# A nanobody against an internalin-related protein

The starting design is a nanobody (VHH) modelled against the strands and adjoining loops of an internalin-related protein from Odoribacter splanchnicus.

Target sequence: MFYYDCTVTLIDATKCPTTLVGFSDEEANKDGSKLNFNANGCIGLKSISLDVPINSINLSGCTSIAELQFYSACSLTTLDVSTCTALTVLECSGNKLTTLDISKCIVLEELHCSNNQFSETAMNNIYNALPNWTGKEAGYISISAPYGNYSIAENKNWRVVK

Starting nanobody: EVQLVESGGGLVKPGGSLRLSCAASGFDFGGSALAWFRQAPGKEREFVSAILLKKLTRYADSVKGRFTISRDNAKNSLYLQMNSLRAEDTAVYYCAAGEDLDDDDYYDYWGQGTLVTVSS

Computed backbone of the complex, before any changes:
């Protein structure tokens, strides 16, 4: 049974720092109500998948997150992944991001960041921060215009998908 | 010129397993999202699973924990490992390539399908 018509404006996971391993909400808040998601200090949390409007999201101290999916309904203008040092997959396509700092995501293998509001300079900063997978299995990045200098990513063994 | 060819379907008893394969050619496989859909007799086609460019996966709730999607970009191949099969899994299974959504309107290329029958 799915809760297609439910409204949720607050998720506070700070009380379950070691027992919560994954969270997914792609069906709630069809009326456009915005979610406040607080996972500060959830060291056991490995994945989040959201496709609901977001007012705030706090991932501070979530050092075990390997997969993050923030689809277009999230309408993110900012995203702080600086504590997500285990992150291998980030899906944030279709949001409203103007910057994305992945410099701490040193094991990132797959990045979907198309259809945001990045300038060419912002895209180049993303490429400069990608892990270098030369000599290893390729990383994959999906992008949209403006593309910037995506040869930076290719020189790090990233397959660029437009 | 685009081809998606499914194989591995067949008759299996409840609780059994099957592994579906999809061989692809004629398009940029590595740059495409891949998916499995299925259509049971008398029903609309429904999403089963998708895998984005490398390892990001999605599953319909009815198959989570039982089915595993994978892709091999070097071999242009998509796979679906189906475990703990149930009668309601009986359907024609389709391989599709396109966008990374669970809506069949976003997939440009489709295979002909392979029949899976789960029956005692």

Every structure and binding outcome here is a computer prediction, not a measurement. Residues are numbered sequentially along each chain, not by an antibody scheme.

The binder makes most of its contacts through CDR2, its second complementarity-determining region. Its Leu53, Lys54, Lys55 and Leu56 all form backbone hydrogen bonds to target Glu110, and both lysines pair with target Glu109. Elsewhere, binder Asp28 forms a salt bridge with target Arg159, and framework Asn73 hydrogen-bonds to target Tyr140.

Each trial makes one or more swaps in the baseline, the best binder so far.

## CDR2 and the neighboring loops

With Leu52Arg in place, predicted binding is stronger than for the starting design. In CDR2, leucine only rests against target His112. Arginine keeps that packing, hydrogen-bonds to the same histidine and forms a salt bridge with target Glu91. A polar side chain may suit this polar patch in the present setting. Arg52 enters the baseline.

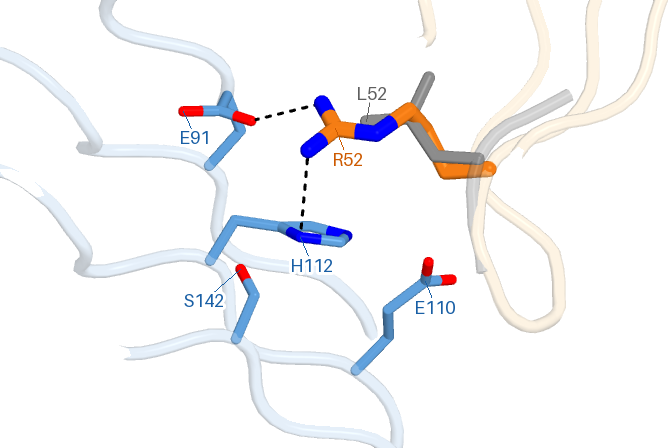
Leu52Arg, with the old side chain in gray, the new one in orange, and target Glu91, Glu110, His112 and Ser142 in blue. These views use one predicted model apiece and draw its polar contacts as dashes; the discussion ignores those that don't recur across predictions.

Asp104Tyr is expected to leave binding about as it is. Neither the acid nor the aromatic ring makes a lasting target contact from this CDR3 position, and the baseline keeps Asp104.

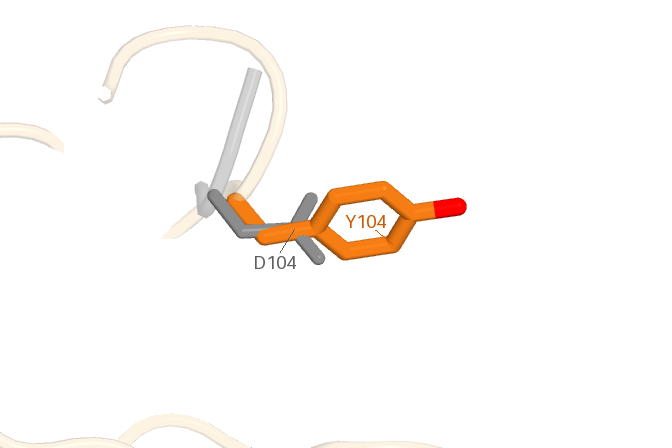
Asp104Tyr, with no target residue near enough to draw.

Arg52Asn likely disfavors complex formation strongly. The variant has no reliable placement on the target, so its contacts are unknown. Asparagine is short and uncharged and may fit the patch poorly, but the cause is uncertain. Arg52 stays.

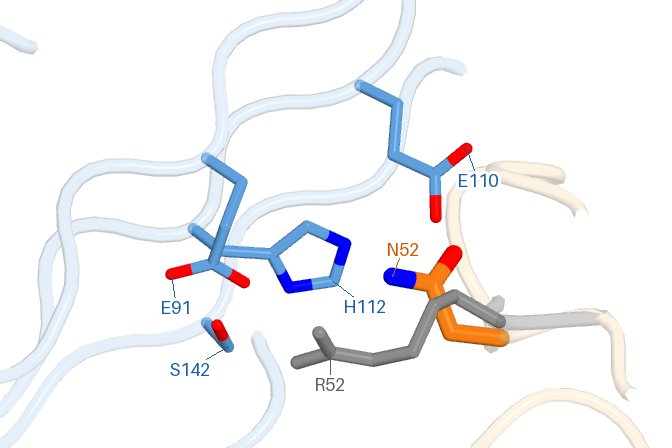
Arg52Asn laid onto the earlier pose, beside target Glu91, Glu110, His112 and Ser142.

Gly31Gln is predicted to make the nanobody less potent at binding than the baseline. This CDR1 glycine only grazes target Arg159 and Val161, whereas glutamine packs against Val161. The added contact does not explain the loss; perhaps the loop benefits from glycine's backbone freedom. The swap is dropped.

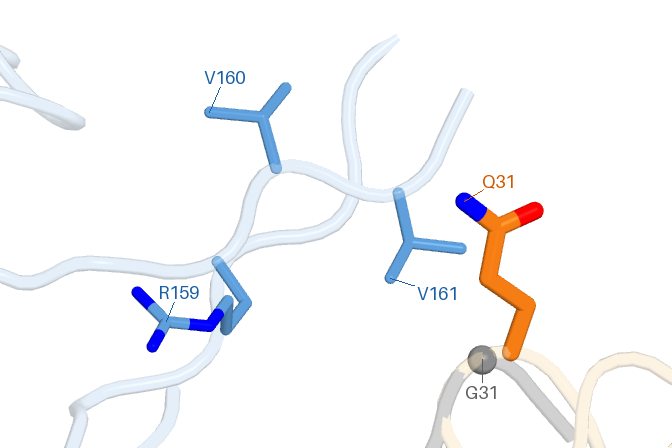
Gly31Gln beside target Arg159, Val160 and Val161.

Once Arg52Gln is introduced, binding is expected to increase over the baseline. Glutamine gives up the salt bridge to target Glu91 and only brushes Glu110 and His112, while binder Asp102 in CDR3 gains a hydrogen bond to target Ser114. The benefit may therefore be indirect, and the salt bridge appears dispensable. Gln52 is carried forward.

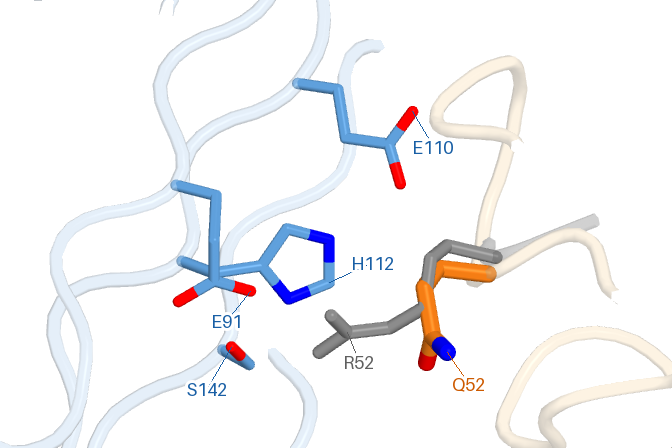
Arg52Gln beside target Glu91, Glu110, His112 and Ser142.

## Across the three binding loops

Leu34Met/Thr57Ser/Asp104Tyr seems not to matter for predicted binding. Binder positions 34 and 104 have no stable target contact before or after, and Ser57 comes just within reach of target Gln69. Binder Lys55 gains a hydrogen bond to target Thr88, while binder Asp102 loses its bonds to target Ser114 and Asn115. These changes may offset each other. The baseline is unchanged.

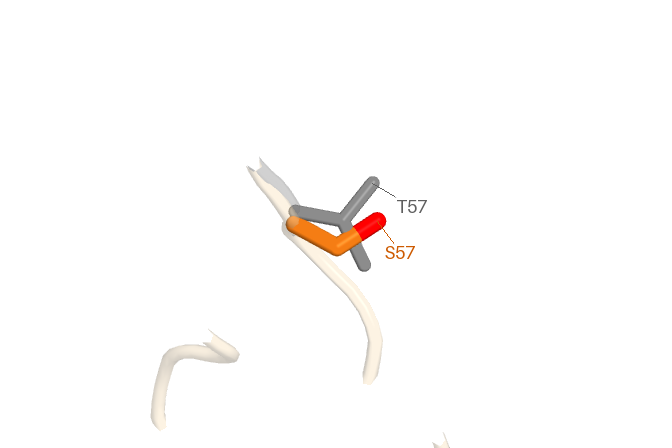
Thr57Ser, with no target residue close enough to show.

With Leu53Tyr/Lys55Leu/Asp102Asn in place, computed binding is far weaker than for the baseline. Binder Tyr53 still lies against target His112, Tyr140 and Val161, but now packs on Glu110 without the backbone hydrogen bond. Binder Leu55 keeps its backbone bond and its contact with target Val89, yet cannot form lysine's salt bridge to Glu109. Binder Asn102 loses the bonds to target Ser114 and Asn115. Each position gives up a polar interaction, so none can be blamed alone. All three swaps are discarded.

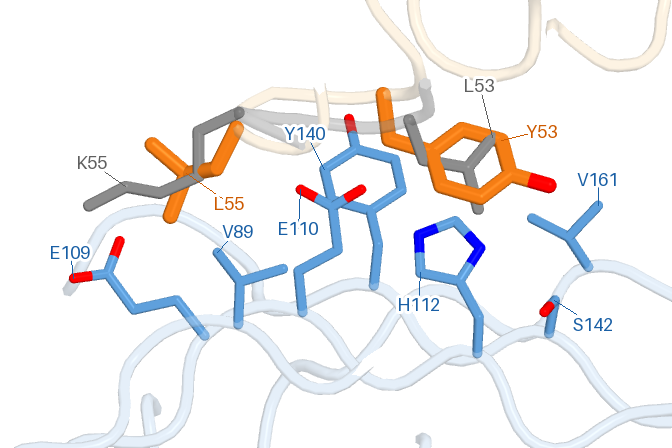
Leu53Tyr/Lys55Leu among target Val89, Glu109, Glu110, His112, Tyr140 and Val161.

Asp28Gly is expected to weaken binding sharply. The CDR1 aspartate pairs with target Arg159, and with glycine there the complex cannot be modelled with confidence. Removing that charge pair is a plausible cause, although a looser loop could also contribute. Asp28 remains.

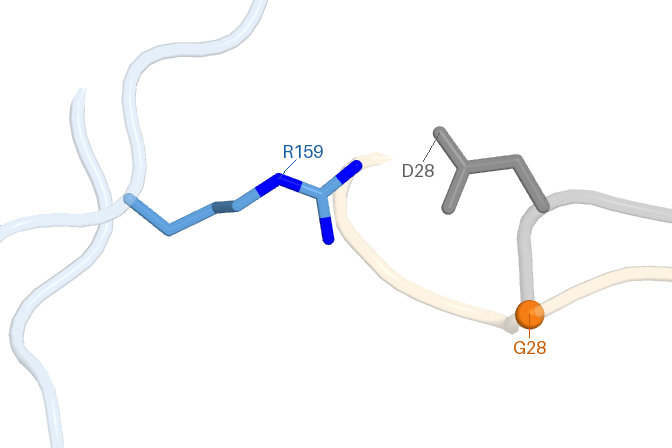
Asp28Gly laid onto the earlier pose, next to target Arg159.

Gly30Gln/Lys55Val/Leu101Thr likely disfavors complex formation by a wide margin. Binder Gln30 hydrogen-bonds to target Tyr140 and Arg159, which glycine hardly reaches. However, binder Val55 retains only the backbone bond to target Glu110, losing the Glu109 salt bridge and the Val89 packing. In CDR3, Thr101 lacks leucine's contact with target Val161, and Asp102 loses its hydrogen bonds. The losses seem to outweigh the new bonds, and the baseline stands.

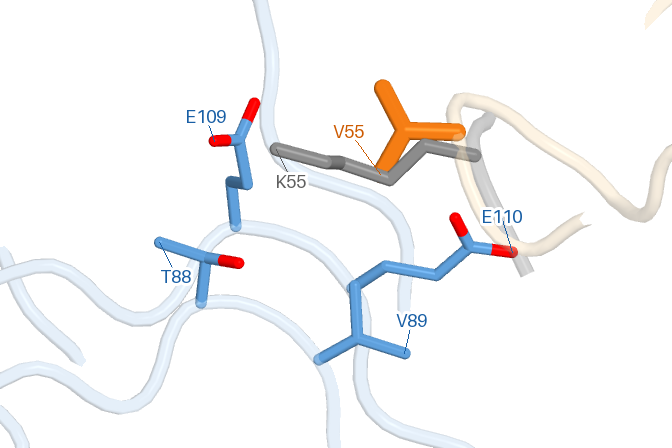
Lys55Val beside target Thr88, Val89, Glu109 and Glu110.

Asp104Tyr, now tried alone on the Gln52 baseline, is predicted to make the nanobody a less potent binder. Again neither residue holds a steady target contact, so the contacts offer no explanation. A swap that is neutral in one background can be costly in another. Asp104 is kept.

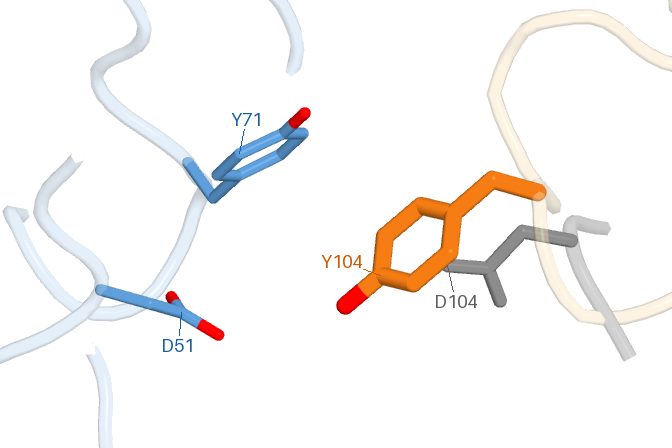
Asp104Tyr with target Asp51 and Tyr71.

Once Gln52Arg/Thr57Ser/Gly98Thr is introduced, binding is expected to rise above the baseline. Binder Arg52 regains its salt bridge with target Glu91, and binder Lys55 gains a hydrogen bond to target Thr88. Ser57 in CDR2 and Thr98 in CDR3 make no persistent target contact. Since arginine on its own ranks below glutamine in the earlier comparison, the accompanying swaps may help by shaping the loops, but no single swap can take the credit. All three enter the baseline.

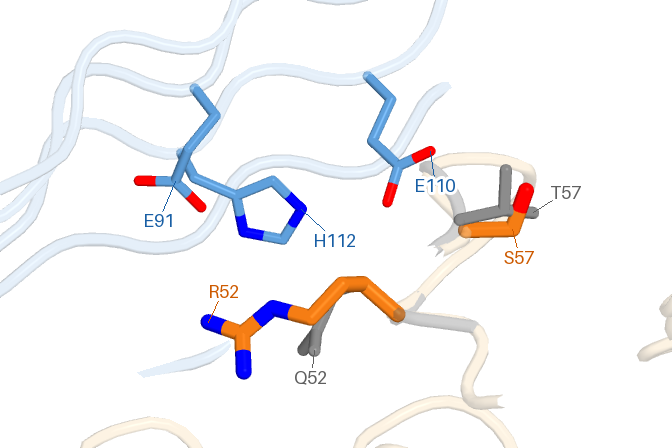
Gln52Arg/Thr57Ser with target Glu91, Glu110 and His112.

## CDR2 around target Glu110

Leu53His seems to hurt predicted binding. Histidine preserves the backbone bond to target Glu110 and the packing on His112, Tyr140 and Val161, and binder Arg52 even adds a hydrogen bond and packing with target His112. No lost contact explains the result. A flat, polar ring may simply fill this site less well than leucine, which stays.

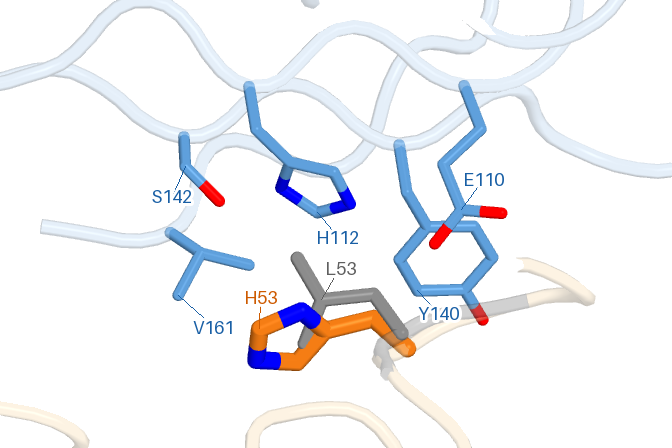
Leu53His among target Glu110, His112, Tyr140, Ser142 and Val161.

With Leu53Ile in place, modelled binding is much weaker than for the baseline. No dependable bound arrangement emerges. Isoleucine matches leucine in size and is also hydrophobic, but it branches closer to the backbone. That could disturb the packing or the backbone bond to target Glu110, suggesting that shape matters here. The swap is set aside.

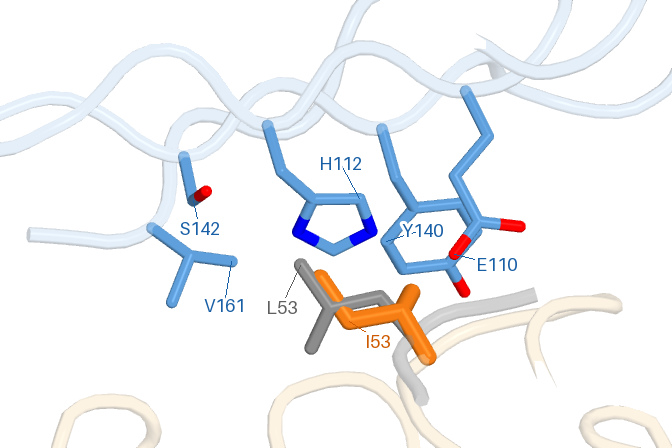
Leu53Ile with target Glu110, His112, Tyr140, Ser142 and Val161.

Gly31Gln/Arg52Tyr/Lys54Phe is expected to weaken binding greatly. The variant's position on the target is uncertain. Aromatic rings replace the positive side chains that pair with target Glu91 and Glu109, probably a poor match for this acidic surface. Gly31Gln is also unfavorable alone in its earlier trial, so the loss cannot be assigned to one swap. None is retained.

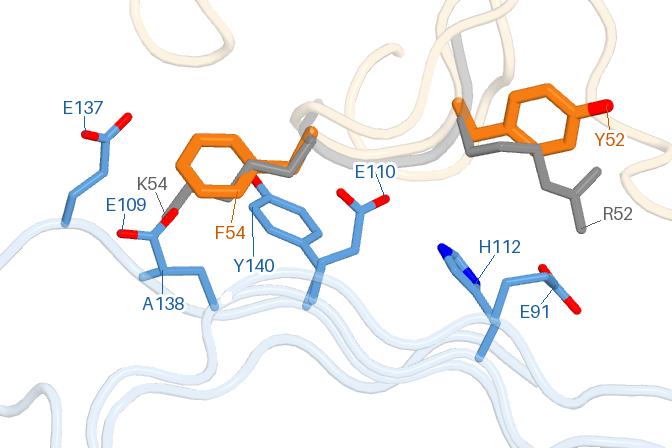
Arg52Tyr/Lys54Phe among target Glu91, Glu109, Glu110, His112, Glu137, Ala138 and Tyr140.

Leu53Asp likely disfavors complex formation severely. There is no trustworthy model of its contacts. Aspartate would remove leucine's hydrophobic surface from target Tyr140 and Val161 and bring a negative charge near Glu110, either of which could be costly. The baseline keeps Leu53.

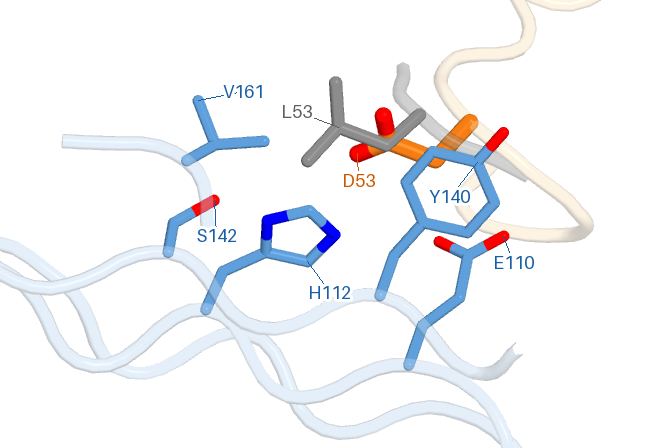
Leu53Asp beside target Glu110, His112, Tyr140, Ser142 and Val161.

Arg52Leu is predicted to leave the binder about as potent as the baseline. Leucine trades the salt bridge with target Glu91 for packing on His112, and binder Leu101 loses its contact with target Val161. This reverses the first trial's swap at no clear cost, so arginine's advantage apparently depends on the surrounding sequence. With nothing gained, Arg52 remains.

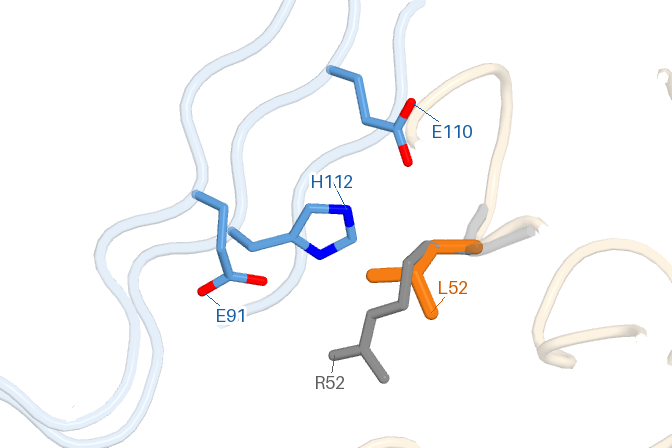
Arg52Leu beside target Glu91, Glu110 and His112.

Lys54Trp seems to hurt computed binding badly. Lysine lies along target Glu109, Glu110 and Tyr140, forms a salt bridge with Glu109 and hydrogen-bonds to the backbone of Ala138. Tryptophan keeps only the Tyr140 packing and the backbone bond to Glu110. Next door, binder Lys55 also loses its contacts with target Thr88 and Val89. The site seems to suit a slender chain with a positive tip better than a bulky ring, and Lys54 stays.

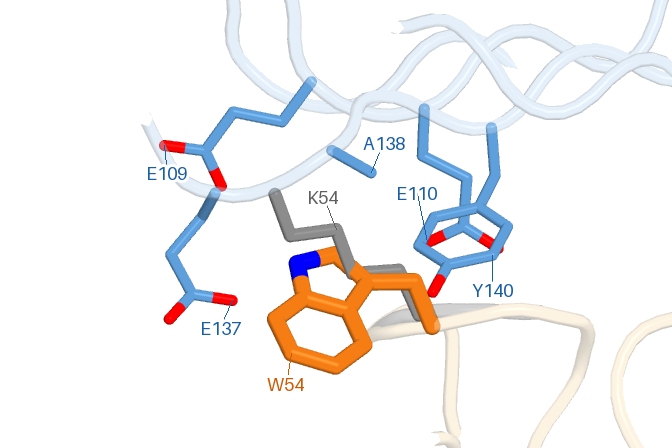
Lys54Trp among target Glu109, Glu110, Glu137, Ala138 and Tyr140.

## The whole interface

The highest-ranked design differs from the start by Leu52Arg/Thr57Ser/Gly98Thr. Its predicted binding is far better, and its interface is modelled with confidence.

Final nanobody: EVQLVESGGGLVKPGGSLRLSCAASGFDFGGSALAWFRQAPGKEREFVSAIRLKKLSRYADSVKGRFTISRDNAKNSLYLQMNSLRAEDTAVYYCAATEDLDDDDYYDYWGQGTLVTVSS

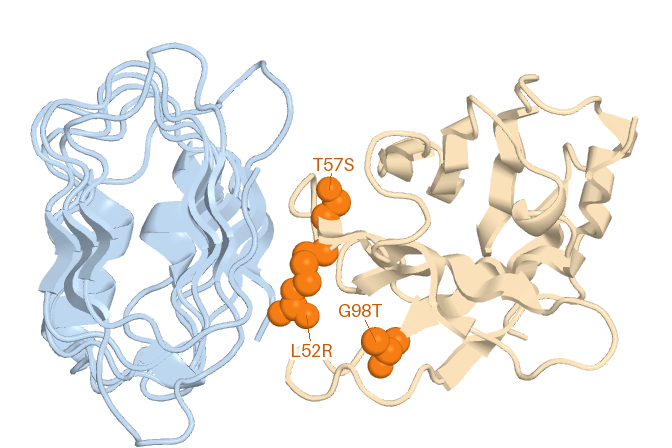
The final complex, with the target in pale blue, the binder in pale orange and the side chains that differ from the start as orange spheres.

The predictions favor a binder whose CDR2 backbone, from 53 to 56, hydrogen-bonds to target Glu110. Binder position 53 prefers leucine, packed against target His112, Tyr140 and Val161. Lysine is favored at 54 for pairing with target Glu109, and probably at 55, although that position changes only alongside other swaps. In CDR1, the preference is for Asp28 opposite target Arg159 and for glycine at 31.

Further support comes from binder Leu56 on target Gln69, Val89 and Glu91, and from binder Asn73, Leu101 and Asp102 on target Tyr140, Val161 and Asn115, respectively. None of these is tested by a single swap. Binder position 52 is more permissive, accepting arginine, glutamine or leucine depending on context, while Ser57 and Thr98 are favored as a set with Arg52.

The predictions argue against asparagine at binder position 52, against histidine, aspartate or even isoleucine at 53, against a bulky aromatic at 54, and against glycine at 28. They favor preserving the shape of CDR2 and the charge pairs with target Glu109 and Arg159 over merely adding contacts.